Biochemist: The target is a family 2 glycosyl transferase, possibly just one domain of it: MSLDNLVSVIIPTYNSEKTIGICLESIKNQTYKNIEIIVVDKFSNDNTVEIAKKYTDKVFVINAKEM

The starting nanobody, numbered sequentially along the chain, is: QVQLVESGGGLVQPGGSLRLSCAASGSDFSRNVMGWYRQAPGKQRELVAHIDSDGDTNYADSVKGRFTISRDNAKNTVYLQMNSLKPEDTAVYYCNERPSVDFPHIPPDAGSKDSWGQGTQVTVSS

The predicted pose of the binder on its target:
Amino acid sequence: MSLDNLVSVIIPTYNSEKTIGICLESIKNQTYKNIEIIVVDKFSNDNTVEIAKKYTDKVFVINAKEM
Amino acid sequence: QVQLVESGGGLVQPGGSLRLSCAASGSDFSRNVMGWYRQAPGKQRELVAHIDSDGDTNYADSVKGRFTISRDNAKNTVYLQMNSLKPEDTAVYYCNERPSVDFPHIPPDAGSKDSWGQGTQVTVSS
């Protein structure tokens, strides 16, 4: 492992089931590889969270009042 | 160790009702987001409803107006009241628990770790 700095990419989501997979795949395919993906979901009612979990372990759902 | 146990599934005719229960142990239940998910044969698991630690709810569009999620923090139990059941509601229903996250404060060890029950079968058929 080189001394490359970790880059945290924070992605807010809400009802994004049709687009989140494409978004996360594009980030995963970056040439800079020392990246962590953090999804912060705004209490979606679709499959956004389940799809996001295919790309990262760091998927967090916030309470509705935080919206 | 968190354990989630679902009950209340069964066979019911279209238009009928069922009430699912999920009893939780080993967790700080009142601080968690609780949810019901379902998986039909050949389909991906989908969110049905969830209820946050403040008691606010959200529902998949396909169940709005027919299903009600609720929680009883004294009994560490979450419920799903399912009314006006349709054949397309046939699935295994899973209880889910995840810790609430108070954005922007994401603890360093805060979980990607949901807890899941083993599921209860709901079959809607004549």

Structural biologist: All structures and binding effects here are computed, not measured.

Biochemist: Does S53G+V101R strengthen the nanobody's hold on the target?

Structural biologist: No, predicted binding gets far weaker. Originally, Ser53 in CDR2 hydrogen-bonds to target Asn63, and Val101 in CDR3 rests against target Phe60. Glycine removes the hydroxyl and arginine brings charge to a hydrophobic contact. Either could matter, but the variant has no reliable pose to inspect.

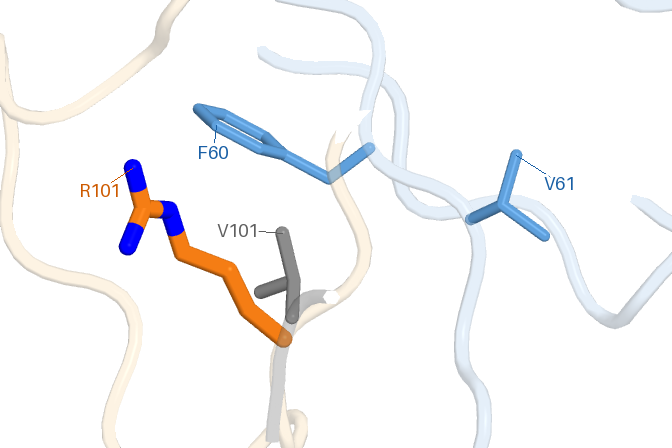
V101R near target Phe60 and Val61, with the old side chain gray, the new one orange and target residues blue. Here and below, any dashes link polar atoms that lie close in one sampled model; the text follows the consensus of the predictions, so the two can differ.

Biochemist: How does D52P+S53R fare against the starting design?

Structural biologist: Far worse, by prediction. Asp52 in CDR2 lies against target Phe43 and Asn63 and hydrogen-bonds to the Ala64 backbone. Proline may distort the loop and arginine may crowd Asn63, though the new placement is too uncertain to tell.

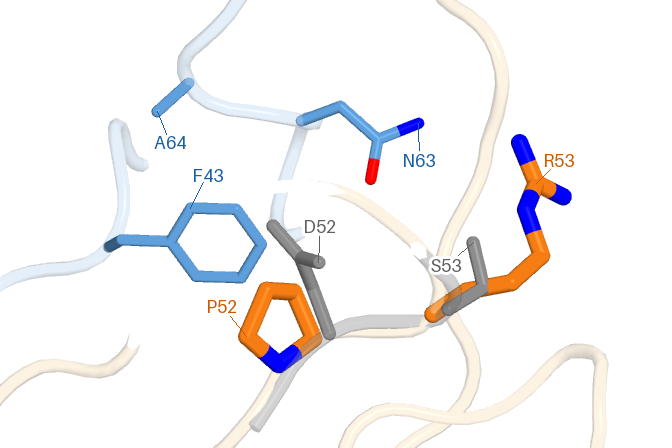
D52P+S53R beside target Phe43, Asn63 and Ala64.

Biochemist: If we make N58L+S112Y, do we lose affinity?

Structural biologist: Yes, predicted affinity falls sharply, and no dependable pose emerges. Asn58 in CDR2 and Ser112 in CDR3 hydrogen-bond to the target backbone at Phe43 and Asp57, respectively. Leucine's side chain cannot do that, and tyrosine may be too bulky.

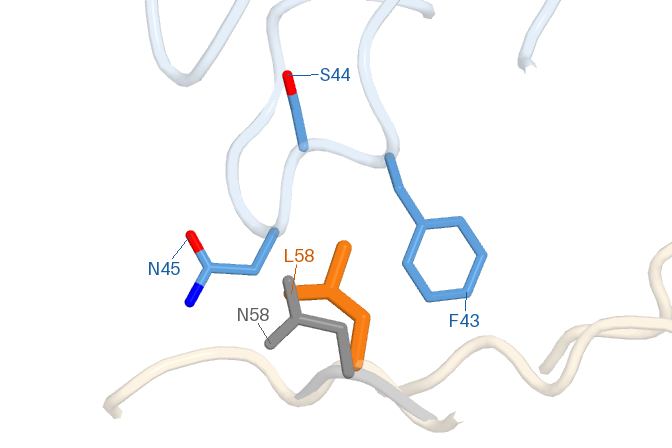
N58L, laid onto the earlier design's pose, with target Phe43, Ser44 and Asn45.

Biochemist: Does S112Y+D114Q tighten binding?

Structural biologist: No, modelled binding weakens, again without a trustworthy pose. Besides replacing Ser112, this removes the charge that lets CDR3's Asp114 form a salt bridge with Lys53 on the target's helix. The two effects cannot be separated.

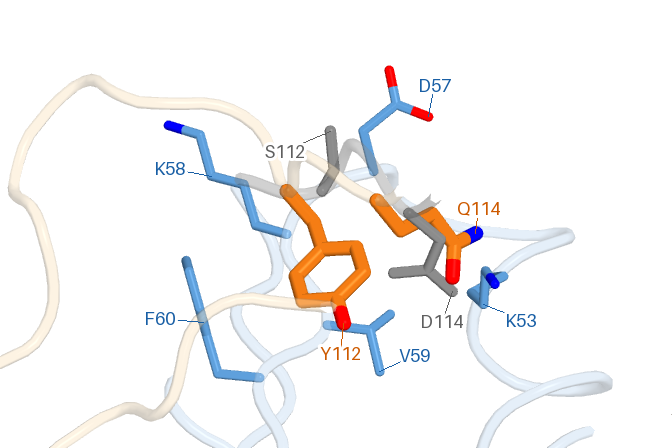
S112Y+D114Q near target Lys53, Asp57 and Phe60.

Biochemist: How does F103W+P108I compare with the start?

Structural biologist: It is predicted to fare better and becomes the current lead. In CDR3, Trp103 keeps phenylalanine's contact with target Val40, while Ile108 reaches target Ile38, where proline had no steady partner. Binder Ile106 also gains Val40, and Pro107 gains Phe60. Together, the mutations seem to cover these hydrophobic strands more fully.

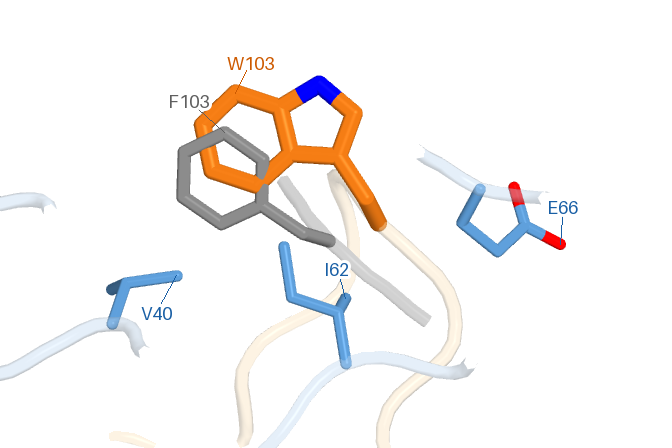
F103W with target Val40, Ile62 and Glu66.

Biochemist: Do we lose affinity by adding I106T?

Structural biologist: Yes, computed affinity falls. Ile106 lies against target Val40 and Phe60, whereas threonine makes no lasting contact, and neighboring Pro107 loses Phe60 too. A smaller, polar side chain probably suits this greasy patch poorly.

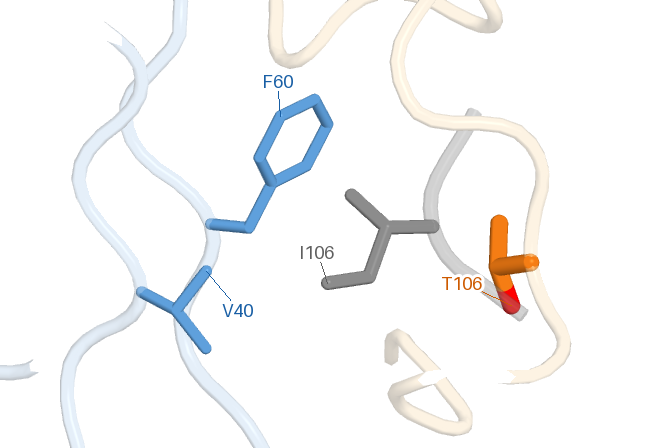
I106T beside target Val40 and Phe60.

Biochemist: Does S100F+D114S strengthen the hold?

Structural biologist: No, binding is expected to weaken. In CDR3, Phe100 still touches target Asn63 but lacks serine's hydrogen bond. Ser114 only grazes target Lys53, so the salt bridge goes. Those losses may outweigh removing aspartate's charge from near target Glu50.

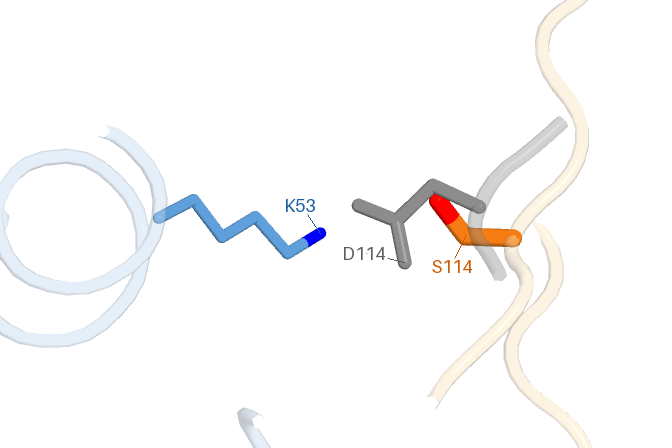
D114S next to target Lys53.

Biochemist: How does T57I+I108M fare against the current lead?

Structural biologist: Worse, in the prediction. CDR2 position 57 hardly reaches target Phe43 with either side chain. Met108 keeps the contact with target Ile38 and adds a backbone hydrogen bond to Lys58, so the contacts don't explain the drop.

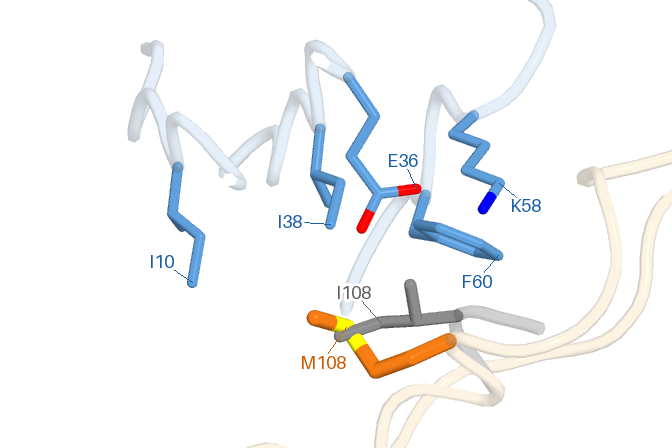
I108M among target Ile38, Lys58 and Phe60.

Biochemist: Does H50W cost us affinity?

Structural biologist: Yes, a great deal of predicted affinity. His50 in CDR2 sits against target Phe43 and hydrogen-bonds to the Ser44 backbone. Tryptophan gives no convincing pose, perhaps because its larger ring cannot satisfy both contacts.

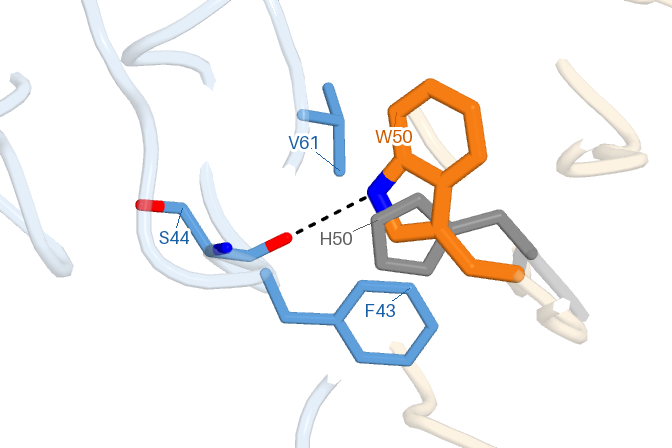
H50W near target Phe43, Ser44 and Val61.

Biochemist: Does H50V strengthen binding?

Structural biologist: No, modelled binding is far weaker, with the pose again unresolved. Valine has neither a ring for target Phe43 nor a polar group for Ser44. Since both larger and smaller replacements lose, histidine's particular shape and hydrogen bond seem important.

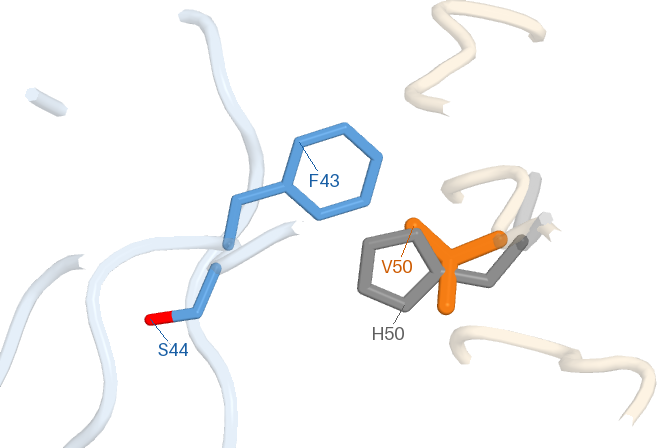
H50V beside target Phe43 and Ser44.

Biochemist: How does P107V+I108V compare with the current lead?

Structural biologist: It is predicted to fare far worse. Pro107 touches target Phe60 and Ile108 touches Ile38, but neither valine holds a steady contact. Proline may set the loop's shape, and valine may be too short at 108.

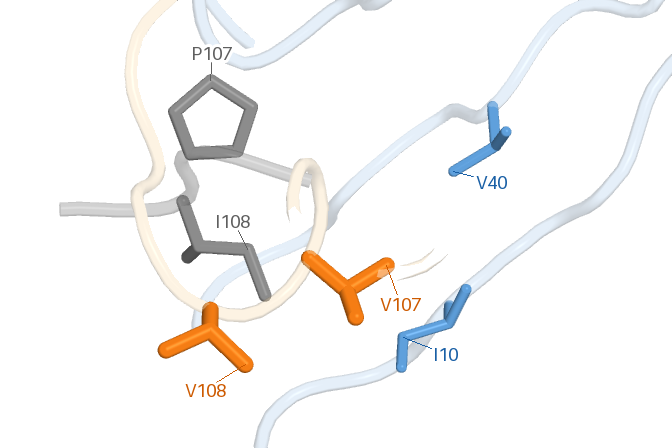
P107V+I108V, with the old binder laid onto the new pose, near target Ile10 and Val40.

Biochemist: If we make D52K, do we lose affinity?

Structural biologist: Yes, predicted affinity drops. Lysine keeps target Phe43 but loses the Asn63 contact and the hydrogen bond to Ala64's backbone. Binder Asp54 and Asp56 also lose their contacts with Lys65 and Ala64, respectively. Other binder residues pick up Asn63, but the loop apparently sits best with a short hydrogen-bond acceptor at 52.

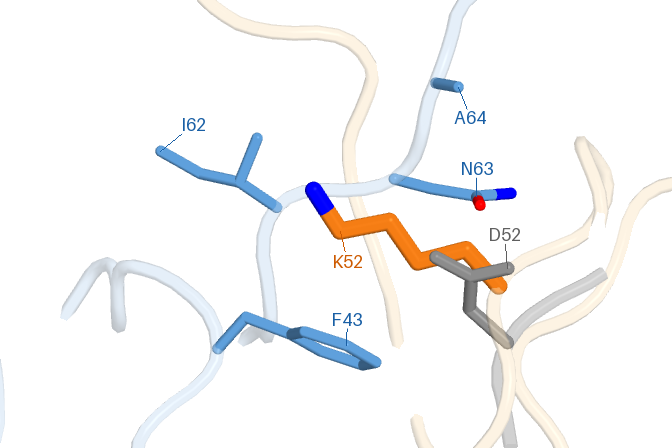
D52K with target Phe43, Asn63 and Ala64.

Biochemist: Does V33I strengthen the hold?

Structural biologist: Yes, it strengthens computed binding and becomes the current lead. Val33 in CDR1 only brushes target Phe43 and Asn63, while isoleucine packs against target Val61. Its extra carbon probably closes a small hydrophobic gap.

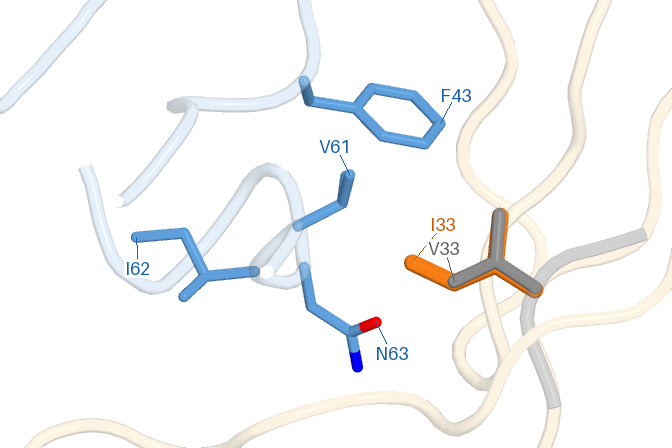
V33I among target Phe43, Val61, Ile62 and Asn63.

Biochemist: How does I33V+S112M fare?

Structural biologist: Worse than the current lead, by prediction. Returning to Val33 gives up target Val61. Met112 still touches target Phe60, but serine's hydrogen bonds to the Asp57 and Val59 backbone disappear. The previous step suggests the reversion is costly, so methionine's share is unclear.

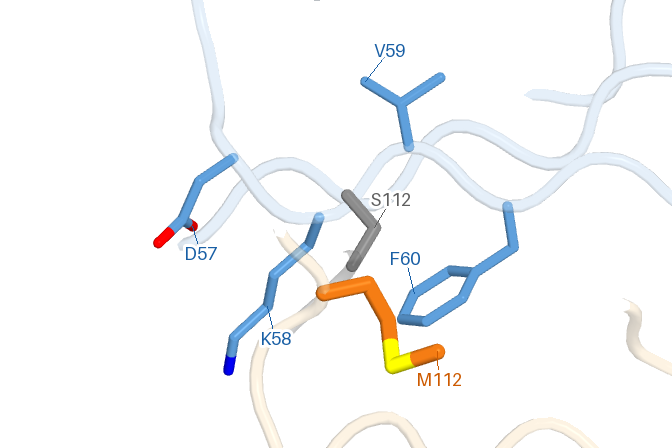
S112M beside target Asp57, Val59 and Phe60.

Biochemist: Do we lose affinity with H50A+S53H?

Structural biologist: Yes, expected affinity falls steeply. Ala50 touches target Phe43 but cannot hydrogen-bond to Ser44. His53 keeps the bond to target Asn63, although binder Asp54 loses its own. This fits the other position 50 results, though His53 may contribute.

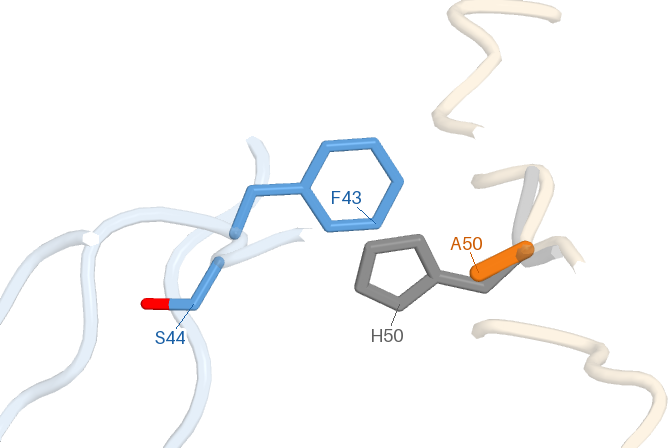
H50A next to target Phe43 and Ser44.

Biochemist: Does Y59S+S112Q tighten binding?

Structural biologist: Yes, predicted binding strengthens, making this the current lead. CDR2 position 59 bonds to target Asn45 through its backbone, which serine preserves. Gln112 trades serine's bonds to target Asp57 and Val59 for one to the Val61 backbone, and lies against Phe60 and Val61. Binder Asp56 also gains a salt bridge with target Lys65. Glutamine's reach and polar tip plausibly help, but neither mutation is tested alone.

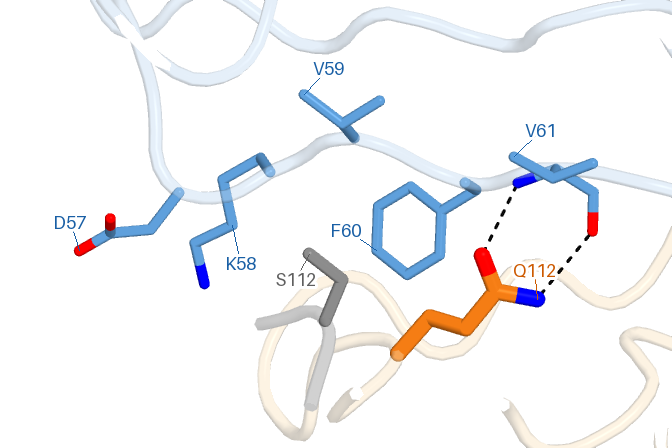
S112Q along target Asp57 through Val61.

Biochemist: How does R98W compare with the current lead?

Structural biologist: It fares worse in the model. Arg98 in CDR3 touches target Val61 and sits near the like-charged Lys53. Tryptophan removes that repulsion and adds contacts with target Val49, Lys53 and Val59. However, binder Gln112 loses its hydrogen bond to Val61, and framework Asp61 loses its bond to target Asn45. The bulky ring may push the interface out of alignment.

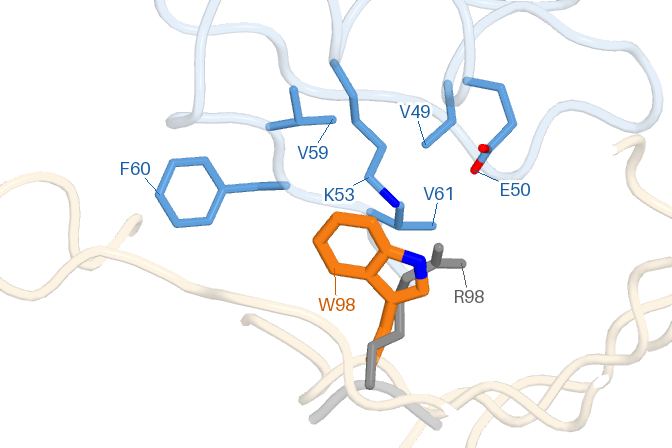
R98W among target Val49, Lys53, Val59 and Val61.

Biochemist: If we make D56E+D102E, do we lose affinity?

Structural biologist: No, predicted affinity is about the same, so the current lead stays. Glu56 in CDR2 retains the contact with target Ala64 and the Lys65 salt bridge. In CDR3, Asp102 sits near the like-charged target Glu66, which Glu102 hardly touches. Both mutations conserve charge, which may explain the small effect.

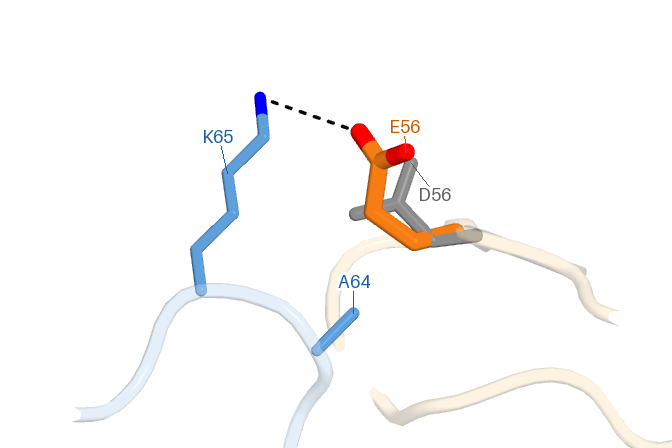
D56E beside target Ala64 and Lys65.

Biochemist: Which design comes out best overall?

Structural biologist: The one carrying V33I+Y59S+F103W+P108I+S112Q, which has a confidently modelled interface and is predicted to bind far better than the start: QVQLVESGGGLVQPGGSLRLSCAASGSDFSRNIMGWYRQAPGKQRELVAHIDSDGDTNSADSVKGRFTISRDNAKNTVYLQMNSLKPEDTAVYYCNERPSVDWPHIPIDAGQKDSWGQGTQVTVSS

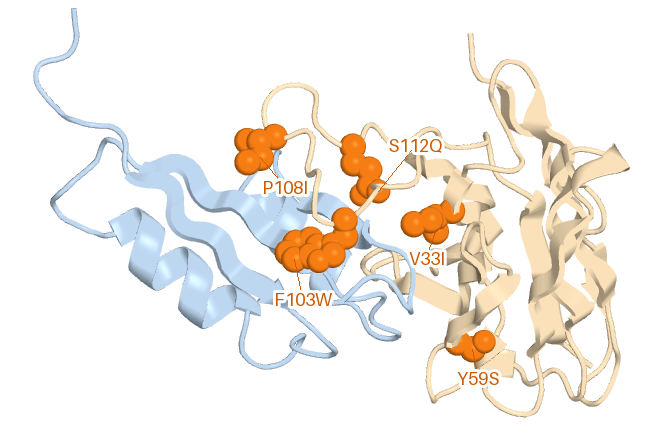
The final complex, with the target pale blue, the binder pale orange and side chains that differ from the start as orange spheres.

Biochemist: What does this target want from a binder?

Structural biologist: The predictions favor hydrophobic cover for the target's strands at Ile38, Val40, Phe60, Val61 and Ile62. The binder supplies it through Ile33, Val101, Trp103, Ile106, Pro107 and Ile108, with Gln112 adding a hydrogen bond to the strand's backbone.

For the target's loops at Phe43 to Asn45 and Asn63 to Lys65, they favor precisely placed polar groups in CDR2. His50 and Asp52 have the clearest support, while Ser53 and Asn58 are only ever changed alongside other residues. Acidic side chains at binder positions 56 and 114 pair with target Lys65 and Lys53.

They argue against replacing His50, putting lysine at 52, shrinking the hydrophobic side chains at 106 and 108, and adding bulk that gains contacts at the expense of hydrogen bonds, as tryptophan does at 98.